# Fitting a nanobody to an Enterococcus ThiS protein

The target ends in a glycine, the second of a pair that is a hallmark of the ThiS family of sulfur carriers. Here a nanobody is edited against this Enterococcus protein, with each trial built on the running best. All structures and binding outcomes are computed, and none has been measured.

The target: MMDINYLGKKQSFKISNLGEAINNLKGTDEDFKKAFFDQQEELKWNTVFVVNENVVEKNQIFSKELSEDSEVIVLLQLSGG

The starting nanobody: QVQLAETGGGLVQPGGARTLSCAASESIFGYFRPGWYRQAPGKPRELVAEIKRKGTTNYGDSLKGRFTISRDNAANTVNLQMNNLAPEDTALYYCNAIVIADIFLNKYWGQGTQVTVSS

Here is the predicted structure of the unmutated complex.
Amino acid sequence: MMDINYLGKKQSFKISNLGEAINNLKGTDEDFKKAFFDQQEELKWNTVFVVNENVVEKNQIFSKELSEDSEVIVLLQLSGG
Amino acid sequence: QVQLAETGGGLVQPGGARTLSCAASESIFGYFRPGWYRQAPGKPRELVAEIKRKGTTNYGDSLKGRFTISRDNAANTVNLQMNNLAPEDTALYYCNAIVIADIFLNKYWGQGTQVTVSS
């Protein structure tokens, strides 16, 4: 199972593909959608996914395959840093 | 706004050693993955070493064994011990840190410290 941590809460998925889990959350959790997606329903440019302490490259987010018991943290990268 | 300050650079003879230190400014907690990078003139910046908050280390190719990264949480520093230095190690060395606070991630870079290995 993949655990996704965001906005102080956690959801677990039987999905191994990160992109599928993201799209599931986009469709089922309005807080997740509002926080991390823009008005065109694309990921905000500053959305970052951390998997087991590794930042996932932007071009790999939707194709990333994760092992069982992976921990994912969804964050916003601040400009200026 | 966190600032990173590198120290310890300078001129060193081949075979010599250097310890670089990276100090964060104030009030930073939870360095997620601090690391050291280097850039020689005309070359891309490359990873030297990084240390995760749980202590796991990762090194650039062929640098493990000569270079050792460590962190000193009490001093709020990340240190790079470099041994058996050679002319190809001449570069500008940068400290990098990724900090997570609440739902936000920030990336910080230092200004760099020059290490020059000359015969």

Residues are numbered sequentially along each chain, without an antibody numbering scheme.

## 1. F104M

The binder's Phe104 sits in CDR3. The starting design cannot be placed reliably on the target, so its contacts are unknown. Assume F104M is introduced: is binding predicted to drop?

Yes, it is. The pose stays uncertain, leaving no contacts to explain why the more flexible methionine fares worse.

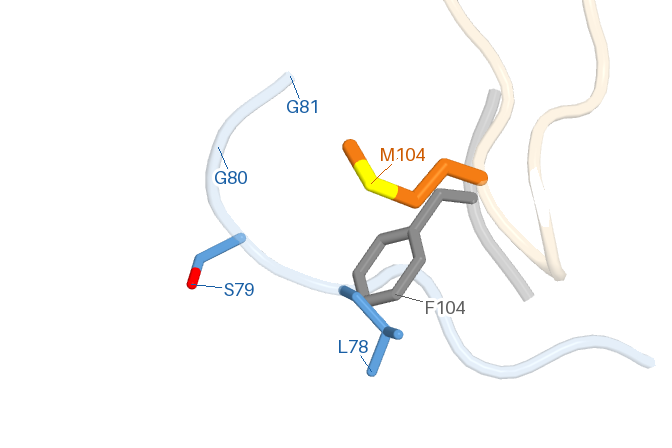
F104M near target Leu78 to Gly81, with the old binder laid onto the new pose (old side chain gray, new orange, target blue). The close-ups each come from a single predicted structure, whose polar contacts are dashed; the text follows the consensus of the predictions, so the two can differ.

## 2. I103L

Next door is the binder's Ile103, also without known partners. Is the binder improved by I103L?

It appears not; predicted binding worsens. Leucine only moves the side chain's branch point, and no dependable pose emerges to show why that matters.

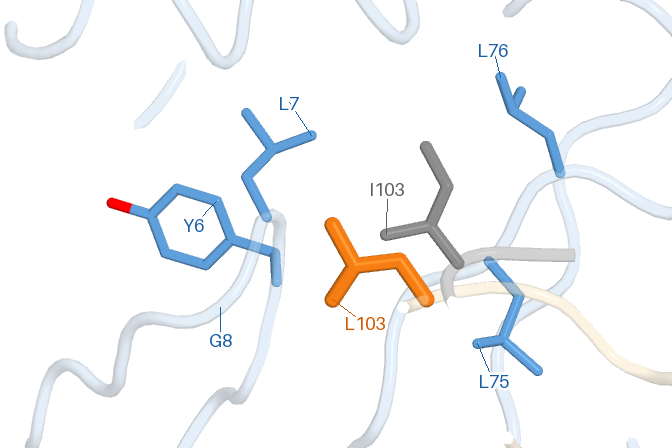
I103L beside target Leu7, Leu75 and Leu76.

## 3. L105N + K107Q + Y108T

The binder's Leu105, Lys107 and Tyr108 lie toward the end of CDR3, their contacts unresolved. What is the expected outcome of giving all three neutral, polar side chains?

Probably diminished binding. The placement remains unclear, and no single edit can be blamed.

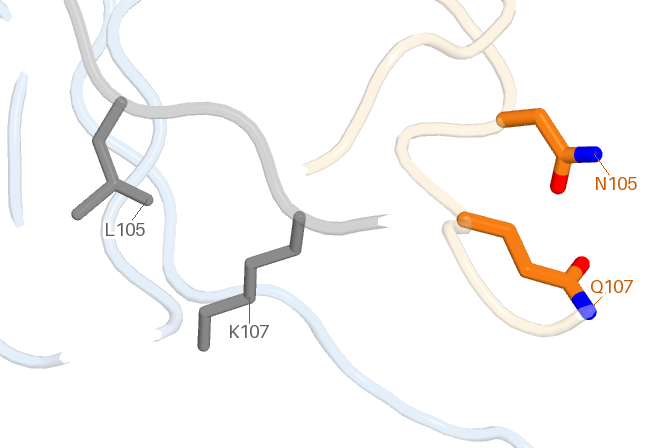
L105N + K107Q, with the old binder laid onto the new pose and no target residue close enough to draw.

## 4. Y108T

This trial changes the binder's Tyr108 alone. True or false: the Y108T variant is predicted to bind less tightly than the running best.

True. Trading the ring for a small threonine is unfavorable by itself, though without a trustworthy pose the cause is unknown.

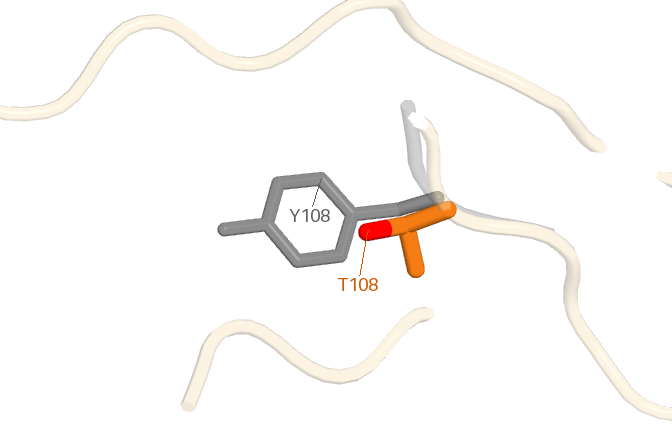
Y108T, with the old binder laid onto the new pose and no target residue close enough to draw.

## 5. K107Y

The binder's Lys107 is flexible and charged, with no established contact. If K107Y puts an aromatic ring there, is binding predicted to drop?

No, it is predicted to rise, and K107Y is carried forward. A credible pose appears, with Tyr107 lying against the target's Gln77, Gly80 and Gly81. Glycines leave their backbone exposed, which plausibly suits a flat ring. Nearby, CDR3 forms backbone hydrogen bonds with the target's last strand and tail.

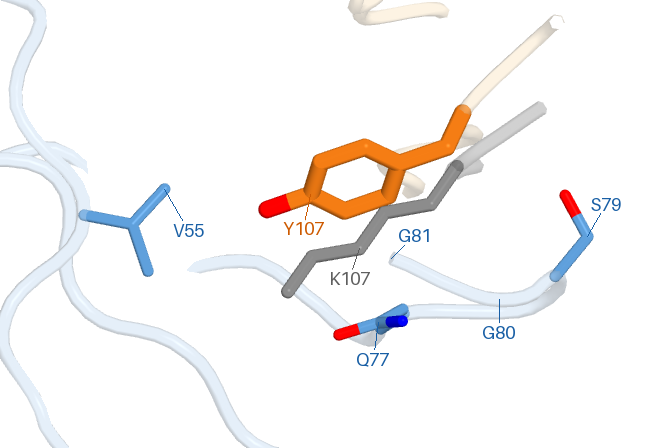
K107Y with target Gln77, Ser79, Gly80 and Gly81.

## 6. F32P + L105I + Y107N

The binder's Phe32, in CDR1, rests on target Val50 and Glu53. Leu105 meets target Val48, Leu75 and Gln77 while its backbone bonds to Leu76 and Leu78, and Tyr107 covers the tail. Does replacing all three improve the binder?

It appears not; predicted binding worsens sharply, and the pose becomes uncertain. Losing the ring at 107 may contribute, as may a proline constraining CDR1, but the effects cannot be separated.

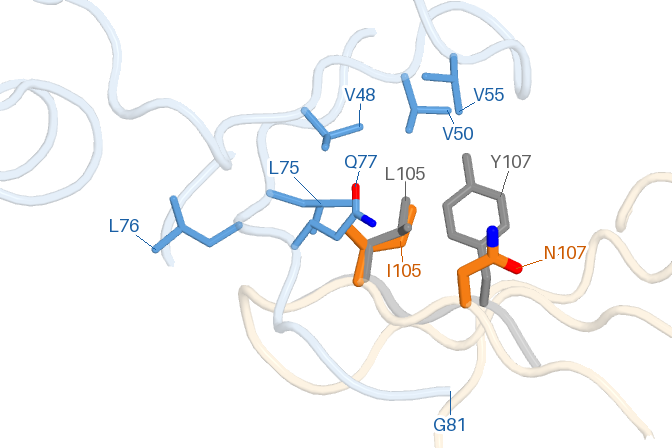
L105I + Y107N among target Val48, Leu75, Gln77 and Gly81.

## 7. F32L + I103W + L105N

Alongside binder Phe32 and Leu105, this trial changes Ile103, which touches target Leu7 and pairs its backbone with Leu76. What is the expected outcome?

Probably much weaker binding. No reliable placement survives. Tryptophan could crowd the paired backbones, and asparagine is a polar substitute in greasy surroundings, but either explanation is a guess.

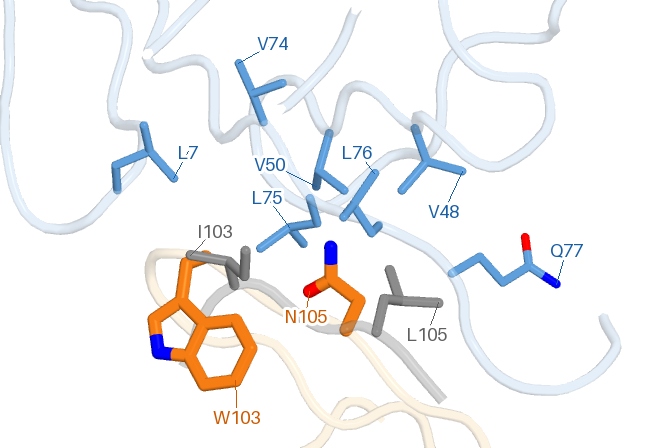
I103W + L105N laid onto the earlier pose, near target Leu7, Val48, Leu75 and Leu76.

## 8. Y107M

The binder's Tyr107 spans target Gln77, Gly80 and Gly81. True or false: the Y107M variant is predicted to bind less tightly than the running best.

True. Met107 only grazes the glycines and loses Gln77. Since lysine also does worse than tyrosine, this spot seems to prefer a broad face to a flexible chain, charged or not.

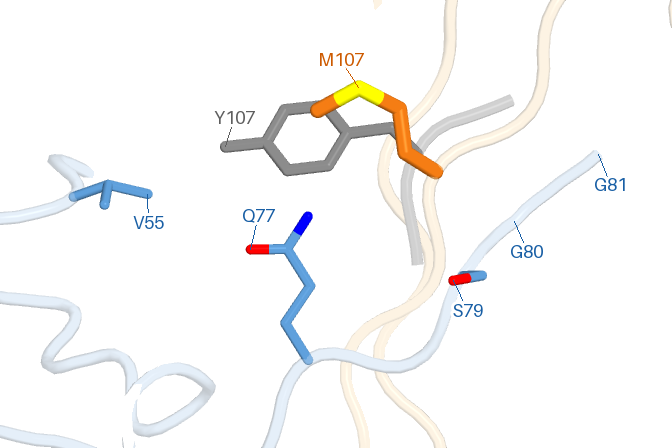
Y107M beside target Gln77, Gly80 and Gly81.

## 9. L105Y

The binder's Leu105 nestles among target Val48, Leu75 and Gln77. Assume L105Y is introduced: is binding predicted to drop?

Yes, steeply, and the binder no longer has a well-defined position. Tyrosine may be too large to fit while the neighboring backbones stay paired.

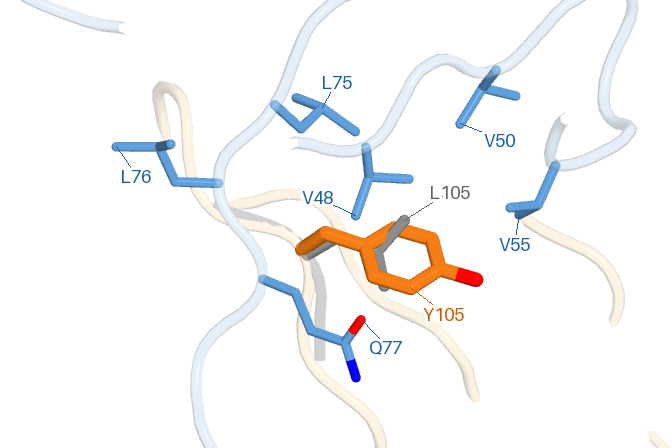
L105Y among target Val48, Val50, Leu75 and Gln77.

## 10. F32L

The binder's Phe32 leans on target Val50 and Glu53. Is the binder improved by F32L alone?

It appears not; predicted binding hardly changes, and the edit is set aside. Leu32 reaches the same residues, suggesting that a nonpolar side chain suffices without a ring.

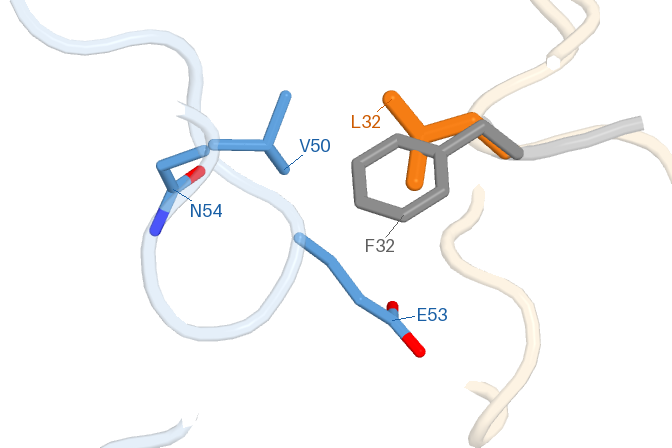
F32L next to target Val50, Glu53 and Asn54.

## 11. L105N

Back at the binder's Leu105, against target Val48, Leu75 and Gln77, what is the expected outcome of L105N alone?

Probably greatly diminished binding, with the pose again in doubt. Asparagine is near leucine in size, so polarity is the likely problem: an amide would give up water for a largely nonpolar surface. This edit could by itself account for the large loss in trial 7.

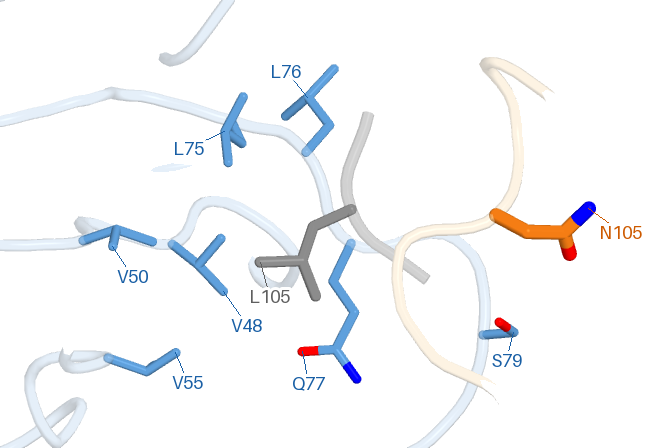
L105N laid onto the earlier pose, among target Val48, Leu75 and Gln77.

## 12. R33L + F104H + Y107F

The binder's Arg33 hydrogen-bonds to the backbone of target Glu53, Phe104 lies on target Leu76 and Leu78, and Tyr107 covers the tail. True or false: this variant is predicted to bind less tightly than the running best.

True. Leu33 merely brushes Glu53, while His104 still meets both leucines. Phe107 keeps tyrosine's contacts and adds a backbone hydrogen bond with target Ser79. The lost arginine bond or the more polar ring at 104 might be responsible, but neither is isolated.

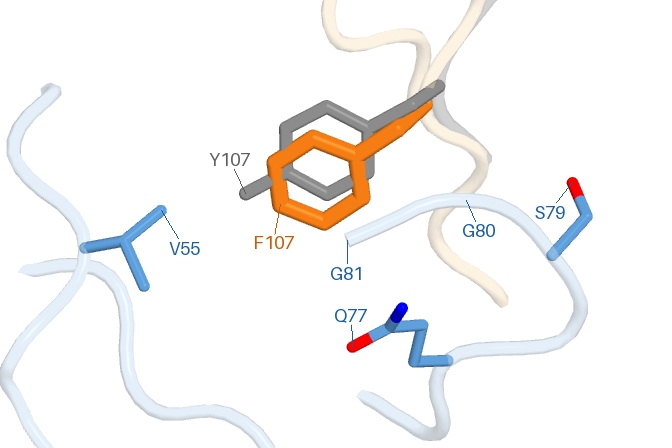
Y107F with target Gln77, Ser79, Gly80 and Gly81.

## 13. F32L + F104L + Y107P

These edits remove the binder's rings from target Val50 and Glu53, from Leu76 and Leu78, and from the glycine tail. Is binding predicted to drop?

Yes, by a wide margin, and no convincing pose remains. F32L is neutral alone, so suspicion falls on the CDR3 edits. Proline lacks both a broad face and a backbone NH, though its share of the loss is unknown.

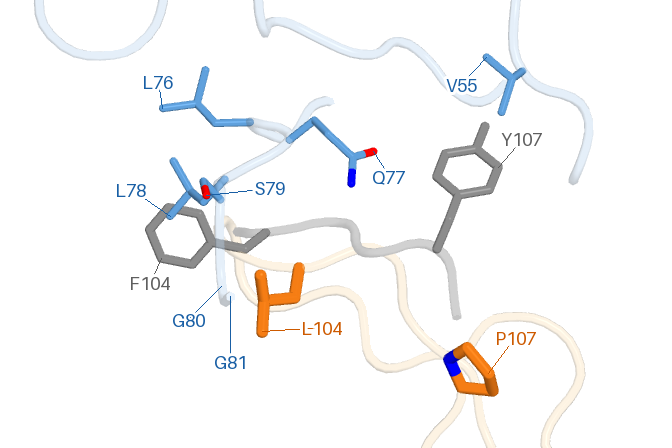
F104L + Y107P along target Leu76 to Gly81.

## 14. R33Y + L105I + N106Q

The binder's Arg33 bonds to target Glu53, Leu105 sits by Val48, Leu75 and Gln77, and Asn106 hydrogen-bonds to Ser79, including its backbone. Do these edits improve the binder?

It appears not; predicted binding is about level, and the running best stands. Tyr33 has no lasting contact, but Ile105 preserves all of leucine's. Gln106 keeps the bond to Ser79's backbone, loses the other and touches target Leu78. Position 105 seems to accept a similar aliphatic side chain, although compensation among the edits is possible.

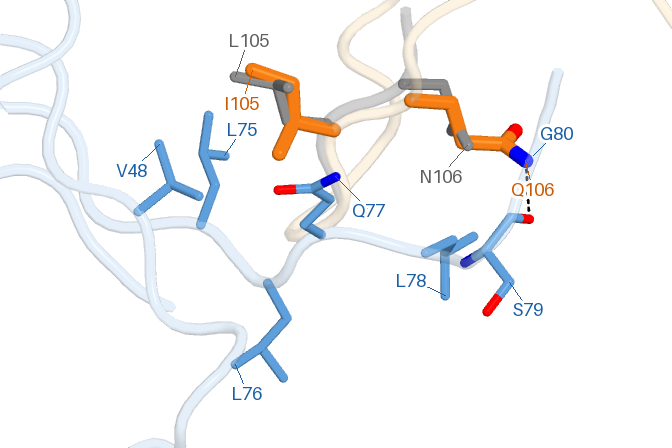
L105I + N106Q near target Val48, Leu75, Leu78 and Ser79.

## 15. F32L + P34T + R53K

The binder's Phe32 contacts target Val50 and Glu53, Pro34 has no regular partner, and Arg53 in CDR2 only skims target Glu53. What is the expected outcome?

Probably improved binding, and all three edits are kept. Their own contacts are essentially unchanged, but the binder's Lys54 gains a backbone hydrogen bond to target Glu53. The loops may have settled differently. As F32L is neutral alone, P34T, R53K or the combination probably matters.

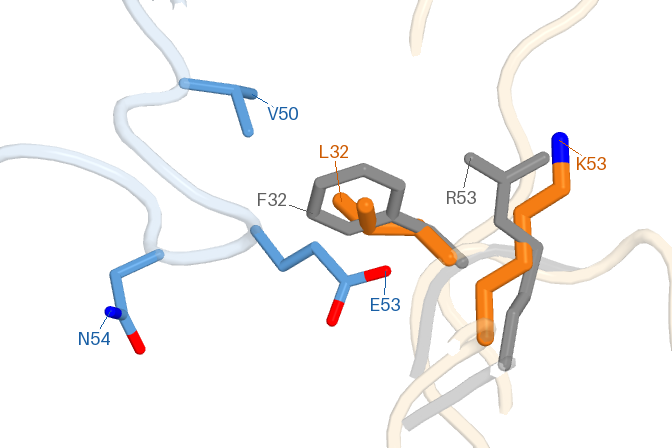
F32L + R53K near target Val50, Glu53 and Asn54.

## 16. F104Y

The binder's Phe104 lies across target Leu76 and Leu78. True or false: the F104Y variant is predicted to bind less tightly than the running best.

False; predicted binding is roughly equal, and phenylalanine stays. Tyr104 touches the same leucines, so the ring presumably does the work while the hydroxyl adds little.

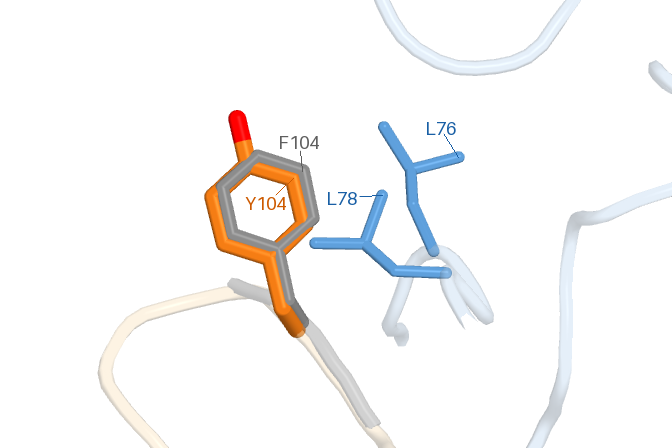
F104Y against target Leu76 and Leu78.

## 17. K52N

The binder's Lys52, in CDR2, rests against target Glu53 and hydrogen-bonds to target Asn54. Assume K52N is introduced: is binding predicted to drop?

Yes. Asn52 scarcely reaches Glu53, and binder Lys54 loses its backbone bond to that glutamate. Binder Arg33 picks up a bond to target Asn54, apparently too little to compensate. Lysine's length and positive charge likely suit this acidic spot.

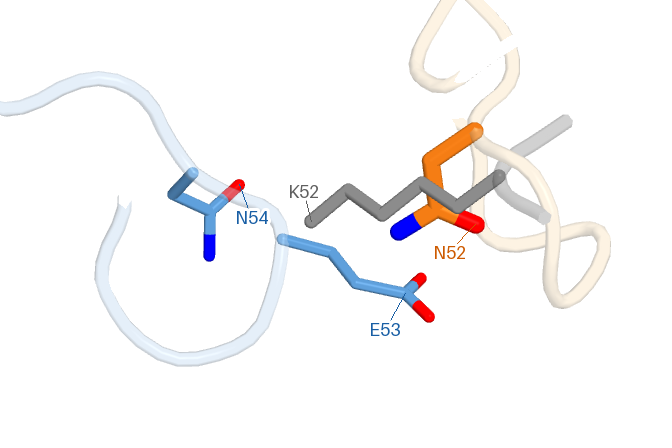
K52N beside target Glu53 and Asn54.

## 18. R33S

In the running best, the binder's Arg33 no longer makes a consistent target contact. Is the binder improved by R33S?

It appears so; predicted binding strengthens, and the edit is kept. Ser33 has no lasting contact either, but binder Lys52 gains a hydrogen bond to the backbone of target Glu53. Removing a bulky, like-charged neighbor may let the lysine settle.

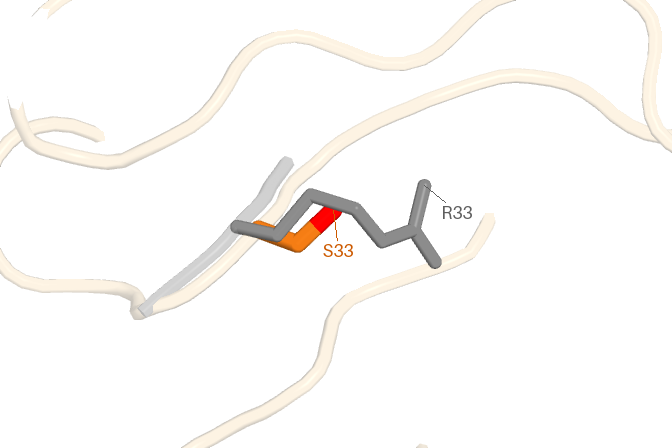
R33S, with no target residue close enough to draw.

## What this target wants

The best design carries F32L + R33S + P34T + R53K + K107Y. It is predicted to bind far better than the start, with a confidently modelled interface.

Its sequence: QVQLAETGGGLVQPGGARTLSCAASESIFGYLSTGWYRQAPGKPRELVAEIKKKGTTNYGDSLKGRFTISRDNAANTVNLQMNNLAPEDTALYYCNAIVIADIFLNYYWGQGTQVTVSS

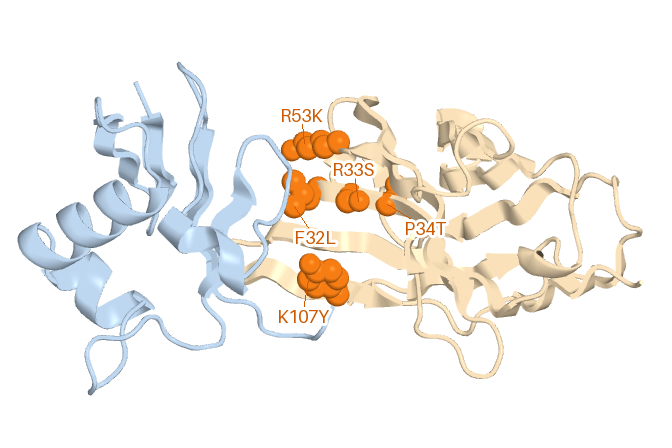
The final complex, with the target pale blue, the binder pale orange and the changed side chains as orange spheres.

The predictions favor a CDR3 that runs along the target's last strand and tail, with the backbones of binder Ile103 and Leu105 bonded to target Leu76 and Leu78. Binder Ile100 and Ile103 add nonpolar contact with target Leu75 and Leu7, respectively. Position 104 favors phenylalanine or tyrosine over the target's leucines, and 105 favors leucine, or possibly isoleucine. An amide at 106 bonds to target Ser79, and tyrosine at 107 covers Gln77 and the terminal glycines.

At the patch around target Val50 and Glu53, the predictions favor leucine or phenylalanine at binder position 32, lysine at 52 and a small serine at 33, with the backbone of Lys54 bonded to the glutamate.

Above all, they disfavor a polar or oversized side chain at 105. Flexible chains at 107 and a short, neutral replacement for Lys52 are also predicted to weaken binding.